# Mutating a nanobody against the sulfur reduction protein DsrE

The target is DsrE from Micrococcaceae, possibly a single domain of it: MNHHLLLHLAGTGDGPQPNLEMAARIARNARAELPDWTIELVVQGPQVALLATGSELAQEVVSLVDAGFIVSACANSLRSAAVDGEGLAAGVRIVSAAVARLATAQMDGAAYIRV

The starting nanobody is: DVQLVESGGGLVQAGGSLRLSCAASGFTFISVFMYWGRQAPGKGREWVSDIMGKFGSTYYASSVKGRFTISRDNAKNTLYLQMNNLKPEDTALYYCVKLGKIGKYSYKAVWGQGTQVTVSS

Predicted starting complex, target first:
């Protein structure tokens, strides 16, 4: 059976809150301990803008996708941040609502960690 | 060796249908996550559809939801994408992707070569 871990990044990333760069590090550390798991980073809130091709973290996002992490962006958050879906880094998955994605995945047996 | 072979693409009129297949070998099919992606000319890669879990939970990009249906046949190690009511905007190279281990200490995405779908108006 394919095991699945959901890492949920929400919020602005300001101050003590985890930002996308820290969430990426957490995902890679989790992969080291859970080598047989599918690991998905679900990004909700303003940090979805960092998933765009022009962002300072675009190369890290592409690197995550190429390394076999699933990177999912909340469509509602993209709209609020005025980020066009076609402007996202290659391979980023767009989900209509982060909450719905998280709920359905957990019903299918995914583990959930808010980062 | 991990192999992903897509087939079923072609030229079709708008409103038509195609069924894509991704035949997988070189790994335990049921133990890995797989999905369909596409890349239109001059565009980045787009995640199209996936299927996971024992309940068959599915994902579809909003642009294809209601028109495309993903399925898998674990006995044949094959992932399918039924595409109905095709539109010119669906024109792209369609590929399957495997996520998972490629060796004892290596994990990455592995891509098929893809199958071209061209939808004329």
């Amino acid at each position: 059976m394919n095991h699945h871990l959901l890492l949920h990044l929400a919020g602005t990333g300001d101050g003590p809150q985890p930002n996308l760069e820290m969430a990426a590090r957490i995902a890679r550390n989790a992969r080291a301990e859970l080598p047989d798991w599918t690991i998905e980073l679900v990004v909700q809130g303003p940090q979805v803008a960092l998933l765009a091709t022009g962002s300072e973290l675009a190369q890290e996002v592409v690197s995550l996708v190429d390394a076999g992490f699933i990177v999912s962006a909340c469509a509602n958050s993209l709209r609020s941040a005025a980020v066009d879906g076609e402007g996202l880094a290659a391979g980023v998955r767009i989900v209509s609502a982060a909450v719905a994605r998280l709920a359905t995945a957990q019903m299918d047996g995914a583990a959930y960690i808010r980062v | 060796d991990v192999q992903l072979v897509e087939s079923g693409g072609g030229l079709v009129q708008a409103g038509g249908s195609l069924r894509l297949s991704c035949a997988a070998s070189g790994f335990t099919f049921i133990s890995v996550f797989m999905y369909w992606g596409r890349q239109a000319p001059g565009k980045g890669r787009e995640w199209v559809s996936d299927i996971m879990g024992k309940f068959g939970s599915t994902y579809y990009a909003s642009s294809v939801k209601g028109r495309f249906t993903i399925s898998r046949d674990n006995a044949k190690n094959t992932l399918y994408l039924q595409m109905n009511n095709l539109k010119p905007e669906d024109t792209a190279l369609y590929y399957c992707v495997k996520l998972g281990k490629i060796g004892k200490y290596s994990y990455k995405a592995v891509w098929g070569q893809g199958t071209q779908v061209t939808v004329s108006s």

Numbering is sequential along each chain, and target residues are always labelled as such. Initially, the nanobody's Phe33, Trp47 and Leu99 gather around target Ile70, while Asp50 pairs with target Arg93. Its CDR2 loop reaches target Asp108, and CDR3 lies by target Arg31, Pro35 and Asp66.

All structures and binding effects here are computed, and none has been tested experimentally. Each design mutates the baseline, the best design so far.

## Design 1

Problem: Characterise the effect of Asp50Trp with Tyr59Trp on binding.

Solution: Unfavourable: predicted binding suffers greatly. In CDR2, Asp50 forms a salt bridge with target Arg93, while Tyr59 lies along target Arg93 to Val95 and hydrogen-bonds to the backbone there. The mutant has no reliable pose, plausibly because it trades a complementary charge for bulk.

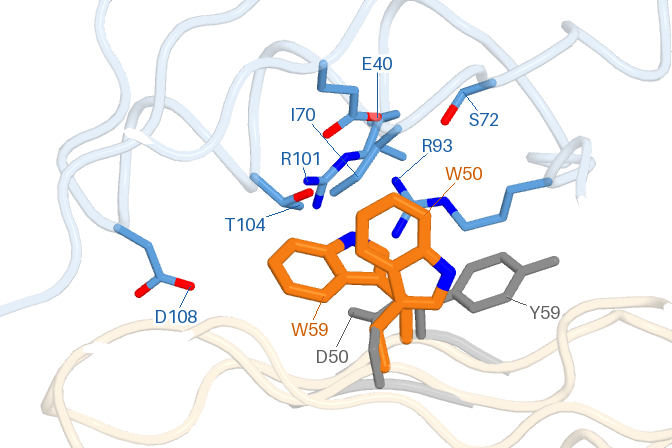
Asp50Trp and Tyr59Trp are overlaid on the baseline pose near target Ile70 and Arg93, with old side chains gray, new ones orange and target residues blue. Throughout, dashed lines are the polar contacts of just the one model drawn; a bond that most other predictions lack is treated as absent in the text.

## Design 2

Problem: Would Met52Asp with Tyr107Leu hurt how this nanobody sticks?

Solution: Yes, it is predicted to hurt badly. Met52 rests against target His4; Tyr107 meets target Arg31 and Gly68 and hydrogen-bonds to the backbone of target Trp37. No dependable complex emerges. Aspartate packs poorly and leucine's side chain cannot hydrogen-bond, so either could be responsible.

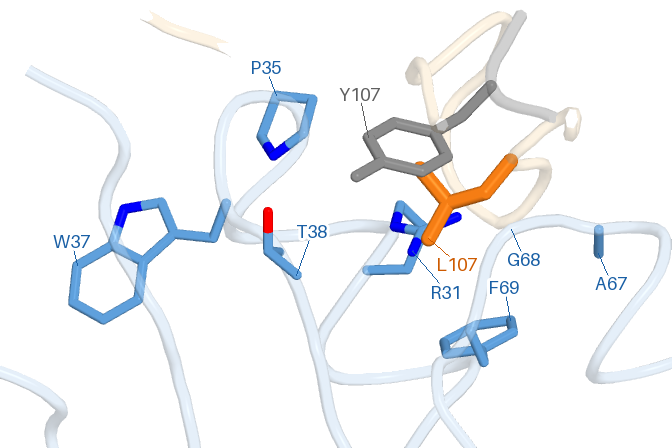
Tyr107Leu is overlaid on the baseline pose beside target Arg31, Trp37 and Gly68.

## Design 3

Problem: Does Gly53Ala with Tyr107Trp help or hurt?

Solution: Neither, by prediction, so the baseline stays. Position 53 only grazes target Asp108 either way. Trp107 still leans on target Arg31 and moves its hydrogen bond to the backbone of target Pro35, suggesting that another aromatic donor can serve here.

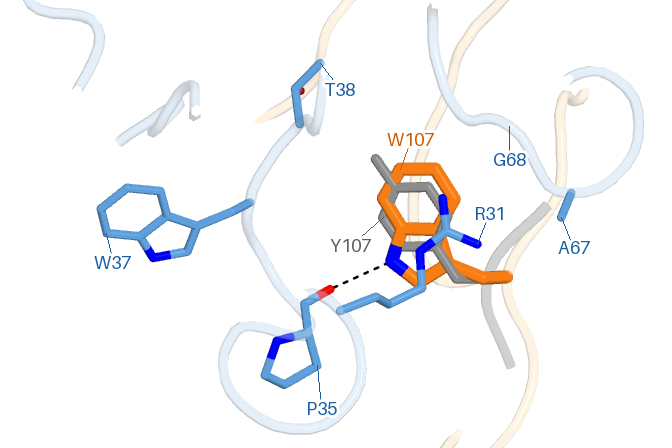
Tyr107Trp is shown with target Arg31, Pro35 and Trp37.

## Design 4

Problem: Comment on whether Ser31His with Ala109Pro favours or disfavours binding.

Solution: The pair strongly favours predicted binding and becomes the baseline. In CDR1, Ser31 hardly reaches target Asn2, whereas His31 engages it through backbone hydrogen bonds. In CDR3, Pro109 gives up alanine's backbone hydrogen bond to target Asp66 but nestles against target Asp66 and Gly68. Tyr107 also shifts from target Gly68 to target Pro35. Proline may stiffen the loop usefully, though the credit cannot be divided.

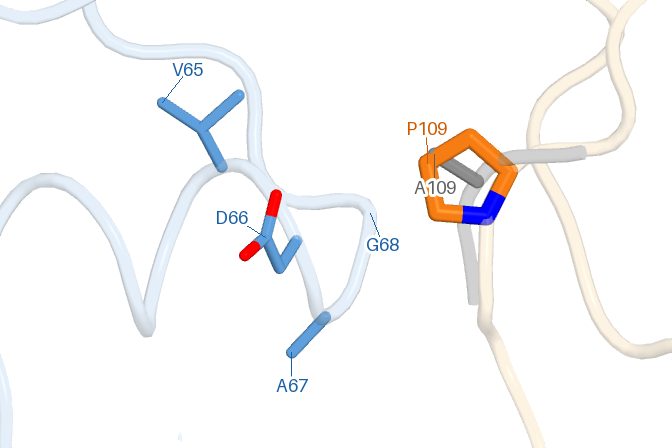
Ala109Pro is shown with target Val65 to Gly68.

## Design 5

Problem: Would swapping the baseline for the Phe33Arg and Lys108Ser variant improve our hit?

Solution: No, it is a large predicted setback. Phe33 covers target His4, Thr38 and Ile70, while Lys108 merely brushes target Asp66. The mutant cannot be placed reliably. Putting a charge against the hydrophobic target Ile70 seems the likelier cause.

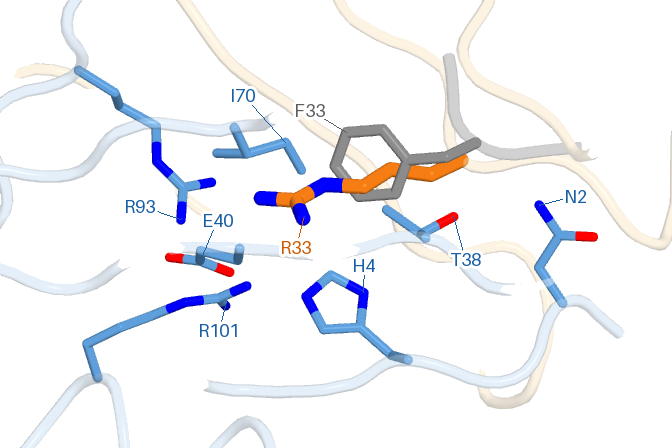
Phe33Arg is overlaid on the baseline pose near target His4, Thr38 and Ile70.

## Design 6

Problem: Characterise the effect of His31Tyr with Lys108His on binding.

Solution: Unfavourable: modelled binding suffers. Tyr31 rests on target Met1 and loses the hydrogen bonding to target Asn2. His108, like the lysine, only skims the surface around target Asp66. Tyr107 also loses its bond to the backbone of target Pro35, so weaker anchoring of both loops may explain the decline.

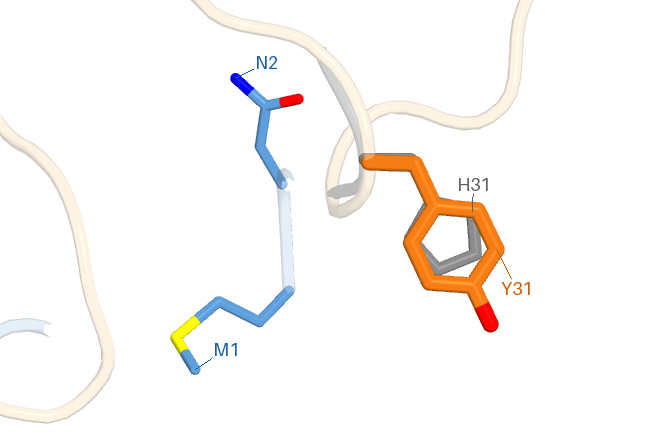
His31Tyr is shown with target Met1 and Asn2.

## Design 7

Problem: Would His31Ala with Ser57Lys hurt how the nanobody sticks?

Solution: Yes, it is expected to hurt severely. His31 hydrogen-bonds to target Asn2, and Ser57 in CDR2 to target Asp108; the mutant has no convincing pose. Lysine might seem a natural partner for aspartate, but it may be too long to replace serine's close fit. Ala31 could also contribute.

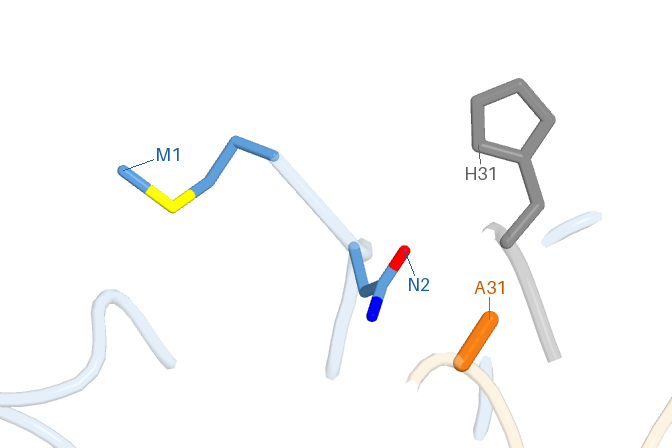
His31Ala is shown with target Met1 and Asn2.

## Design 8

Problem: Does Phe55Arg with Tyr59Val help or hurt?

Solution: It helps predicted binding, and both mutations join the baseline. Arg55 gives up phenylalanine's contact with target Asp108 and finds no lasting partner. Val59 loses tyrosine's hold on target Ile94 and Val95, keeps target Arg93 and adds target Arg101. Meanwhile, Met52 gains packing against target Asp108, and Ser57 against target Thr104. Perhaps CDR2 settles more comfortably without the two rings.

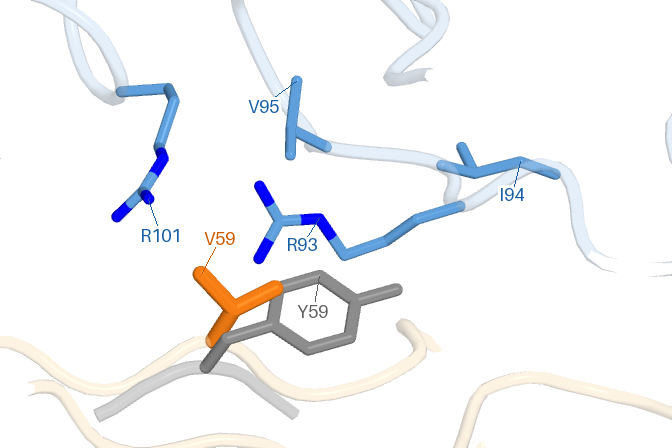
Tyr59Val is shown with target Arg93, Ile94, Val95 and Arg101.

## Design 9

Problem: Comment on whether Ile30Leu with Lys101Asn favours or disfavours binding.

Solution: The pair strongly disfavours computed binding. Leu30 loses isoleucine's backbone hydrogen bond with target Met1, and neighbouring His31 loses its bonds to target Asn2. Position 101 stays marginal, brushing target Asp36 instead of target Pro35. Although Arg45 gains bonds to target Asp66 and Gly91, a disturbed CDR1 apparently costs more.

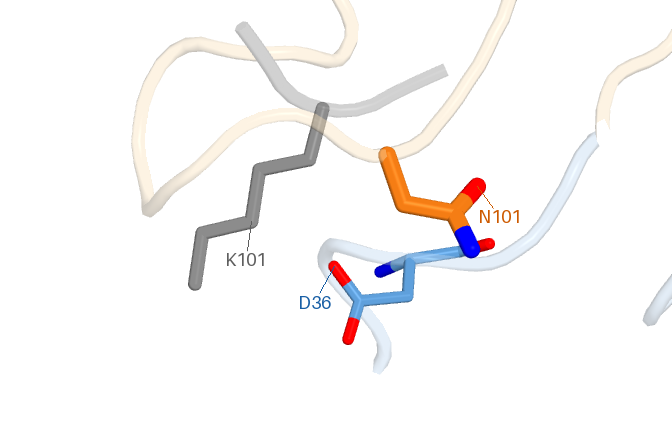
Lys101Asn is shown near target Asp36, with the old binder overlaid on the new pose.

## Design 10

Problem: Would swapping the baseline for the Met52Tyr and Ser57Tyr variant improve our hit?

Solution: No, a major setback is predicted. Met52 fits against target His4, Ala105 and Asp108, while Ser57 touches target Thr104 and hydrogen-bonds to target Asp108. With the tyrosines, no trustworthy pose appears, possibly because rigid rings crowd this helix.

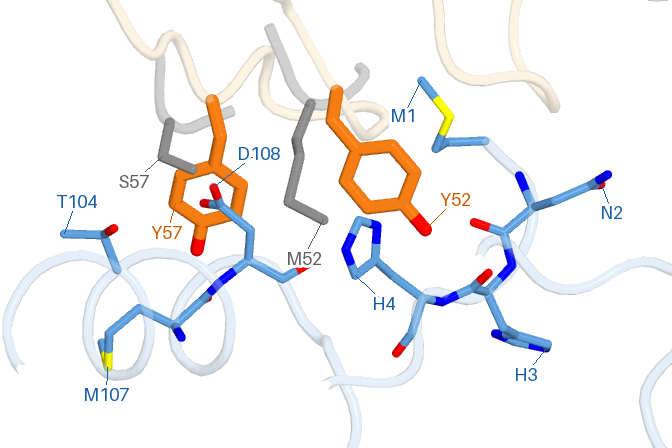
Met52Tyr and Ser57Tyr are overlaid on the baseline pose near target His4, Thr104 and Asp108.

## Design 11

Problem: Characterise the effect of Lys54Ser with Pro109Ala on binding.

Solution: Unfavourable: predicted binding falls sharply. Lys54 has no consistent partner, whereas Pro109 sits against target Asp66 and Gly68. The mutant's placement is uncertain. Losing proline is the natural suspect, but the starting nanobody docks with Ala109, so contacts alone do not explain the whole loss.

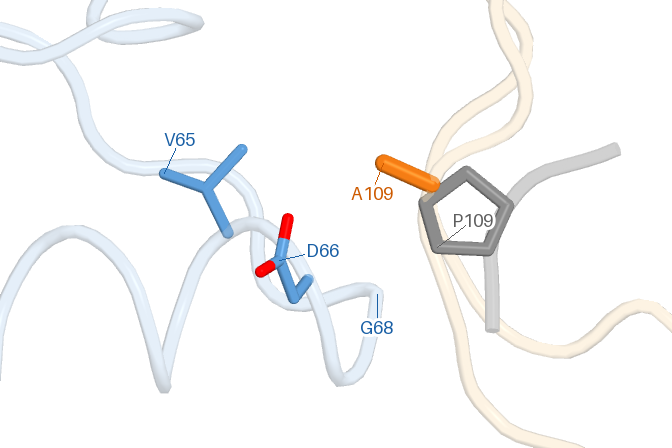
Pro109Ala is shown with target Val65, Asp66 and Gly68.

## Design 12

Problem: Would Phe33Pro with Met52Tyr hurt how the nanobody sticks?

Solution: Yes, the predicted harm is large. Phe33 and Met52 both press on target His4, with Phe33 extending to target Thr38 and Ile70. The mutant finds no clear docking position. Proline probably cannot cover the same surface, and tyrosine may fit less readily than flexible methionine.

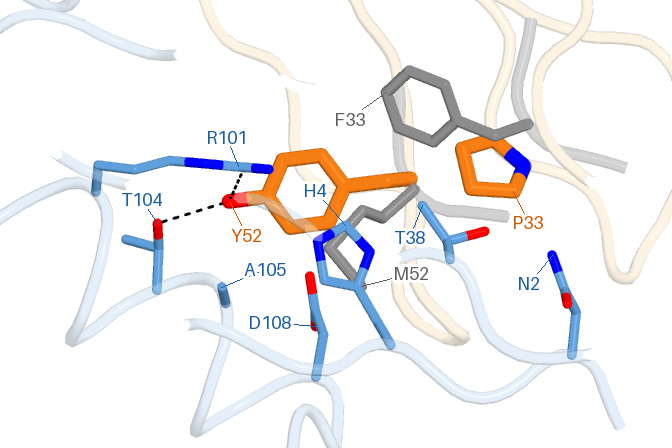
Phe33Pro and Met52Tyr are shown with target His4, Thr38 and Asp108.

## Design 13

Problem: Does Leu99Trp with Tyr107Ala help or hurt?

Solution: It hurts modelled binding greatly. Leu99 touches target Ile70, while Tyr107 lies against target Arg31 and Pro35, hydrogen-bonding to the latter's backbone. No credible pose remains. Tryptophan may overfill one CDR3 contact while alanine empties the other.

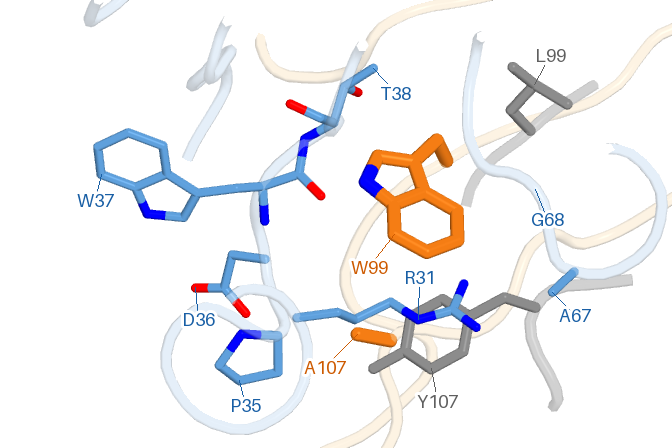
Leu99Trp and Tyr107Ala are shown with target Arg31, Pro35 and Gly68.

## Design 14

Problem: Comment on whether Gly56Asp with Ser57Gly favours or disfavours binding.

Solution: The pair heavily disfavours predicted binding. Gly56 just reaches target Asp108, to which Ser57 hydrogen-bonds. The mutant's pose is unresolved, but Asp56 could repel that carboxylate, and Gly57 has no hydroxyl to offer it.

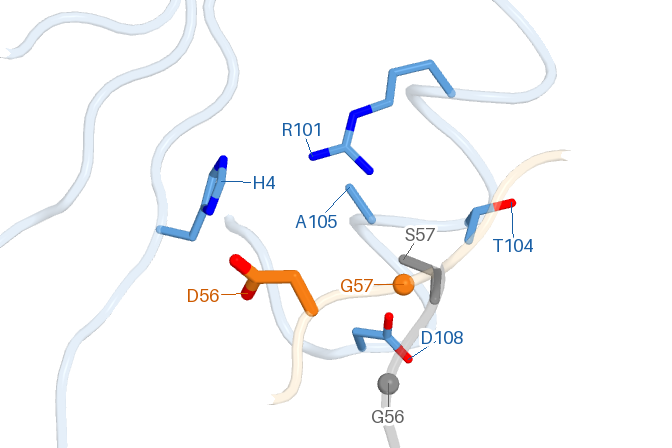
Gly56Asp and Ser57Gly are shown with target Thr104 and Asp108.

## Design 15

Problem: Would swapping the baseline for the Ile102Ser and Ser106Gly variant improve our hit?

Solution: Yes, it is a predicted improvement and becomes the baseline. Neither CDR3 position holds a stable contact with the target before or after, so contacts do not explain the gain. Removing an exposed hydrophobic side chain or easing a turn with glycine might help, but both ideas are speculative.

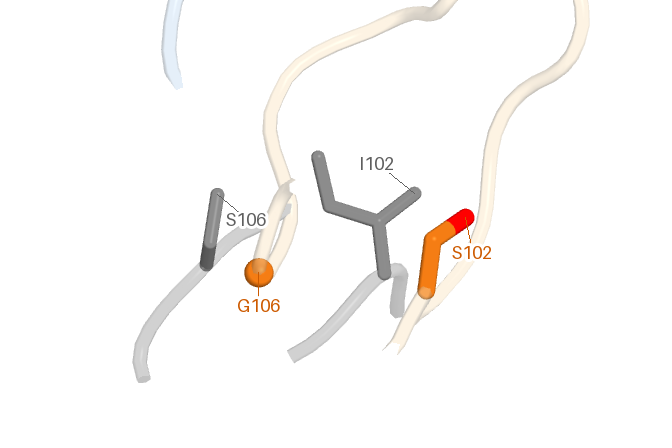
Ile102Ser and Ser106Gly are shown, with no target residue close enough to draw.

## Design 16

Problem: Characterise the effect of Ser57Asn with Tyr107Gly on binding.

Solution: Unfavourable: computed binding drops steeply. Ser57 hydrogen-bonds to target Asp108, and Tyr107 engages target Arg31 and Pro35. The mutant yields no reliable complex. Glycine removes the ring entirely, and asparagine, though polar, may miss serine's geometry.

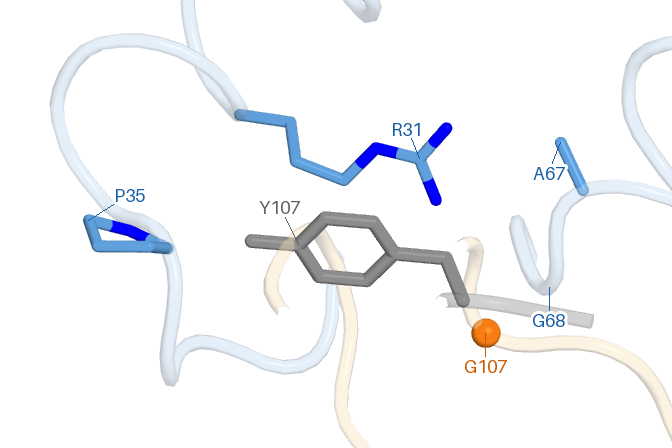
Tyr107Gly is shown with target Arg31 and Pro35.

## Design 17

Problem: Would His31Asn with Met52Phe hurt how the nanobody sticks?

Solution: Yes, it is predicted to hurt. Asn31 preserves the bonding to target Asn2 and adds contact with target Met1, though Ile30 loses its backbone bond there. Phe52 keeps target His4 but lets go of target Ala105 and Asp108. Ser57 also loses its backbone hydrogen bond to target Asp108. These losses seem to outweigh the gains, which include Arg55 reaching target Met107 and Asp108.

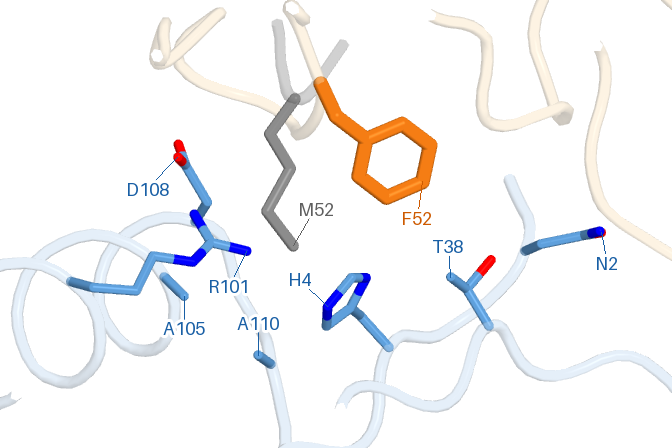
Met52Phe is shown with target His4, Ala105 and Asp108.

## What this target wants

The best overall is design 15, which carries Ser31His, Phe55Arg, Tyr59Val, Ile102Ser, Ser106Gly and Ala109Pro. It is predicted to bind far better than the starting nanobody, through a confidently modelled interface.

Its sequence is: DVQLVESGGGLVQAGGSLRLSCAASGFTFIHVFMYWGRQAPGKGREWVSDIMGKRGSTVYASSVKGRFTISRDNAKNTLYLQMNNLKPEDTALYYCVKLGKSGKYGYKPVWGQGTQVTVSS

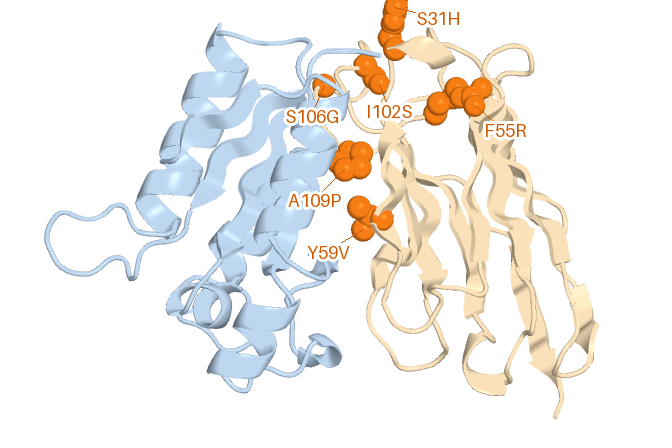
The final complex shows the target in pale blue and the nanobody in pale orange, with side chains that differ from the start as orange spheres.

Because every mutation comes with a partner, preferences at single positions are inferences. The predictions favour keeping a hydrophobic centre of Phe33, Trp47 and Leu99 around target Ile70, along with salt bridges from Asp50 to target Arg93 and from Lys43 to target Glu86.

In CDR2, they favour flexible Met52 between target His4 and Ala105, and a small hydroxyl side chain at 57 for target Asp108. Compact valine suffices at 59, at least alongside Arg55. In CDR1, they favour Ile30 and His31, whose backbones pair with target Met1 and Asn2. In CDR3, they favour an aromatic hydrogen-bond donor at 107 beside target Arg31, and proline at 109 against target Asp66 and Gly68.

The predictions argue against charge or proline at 33, aspartate or rings at 52, tryptophan at 50 or 99, acid near target Asp108, replacing Ser57, and removing the ring at 107.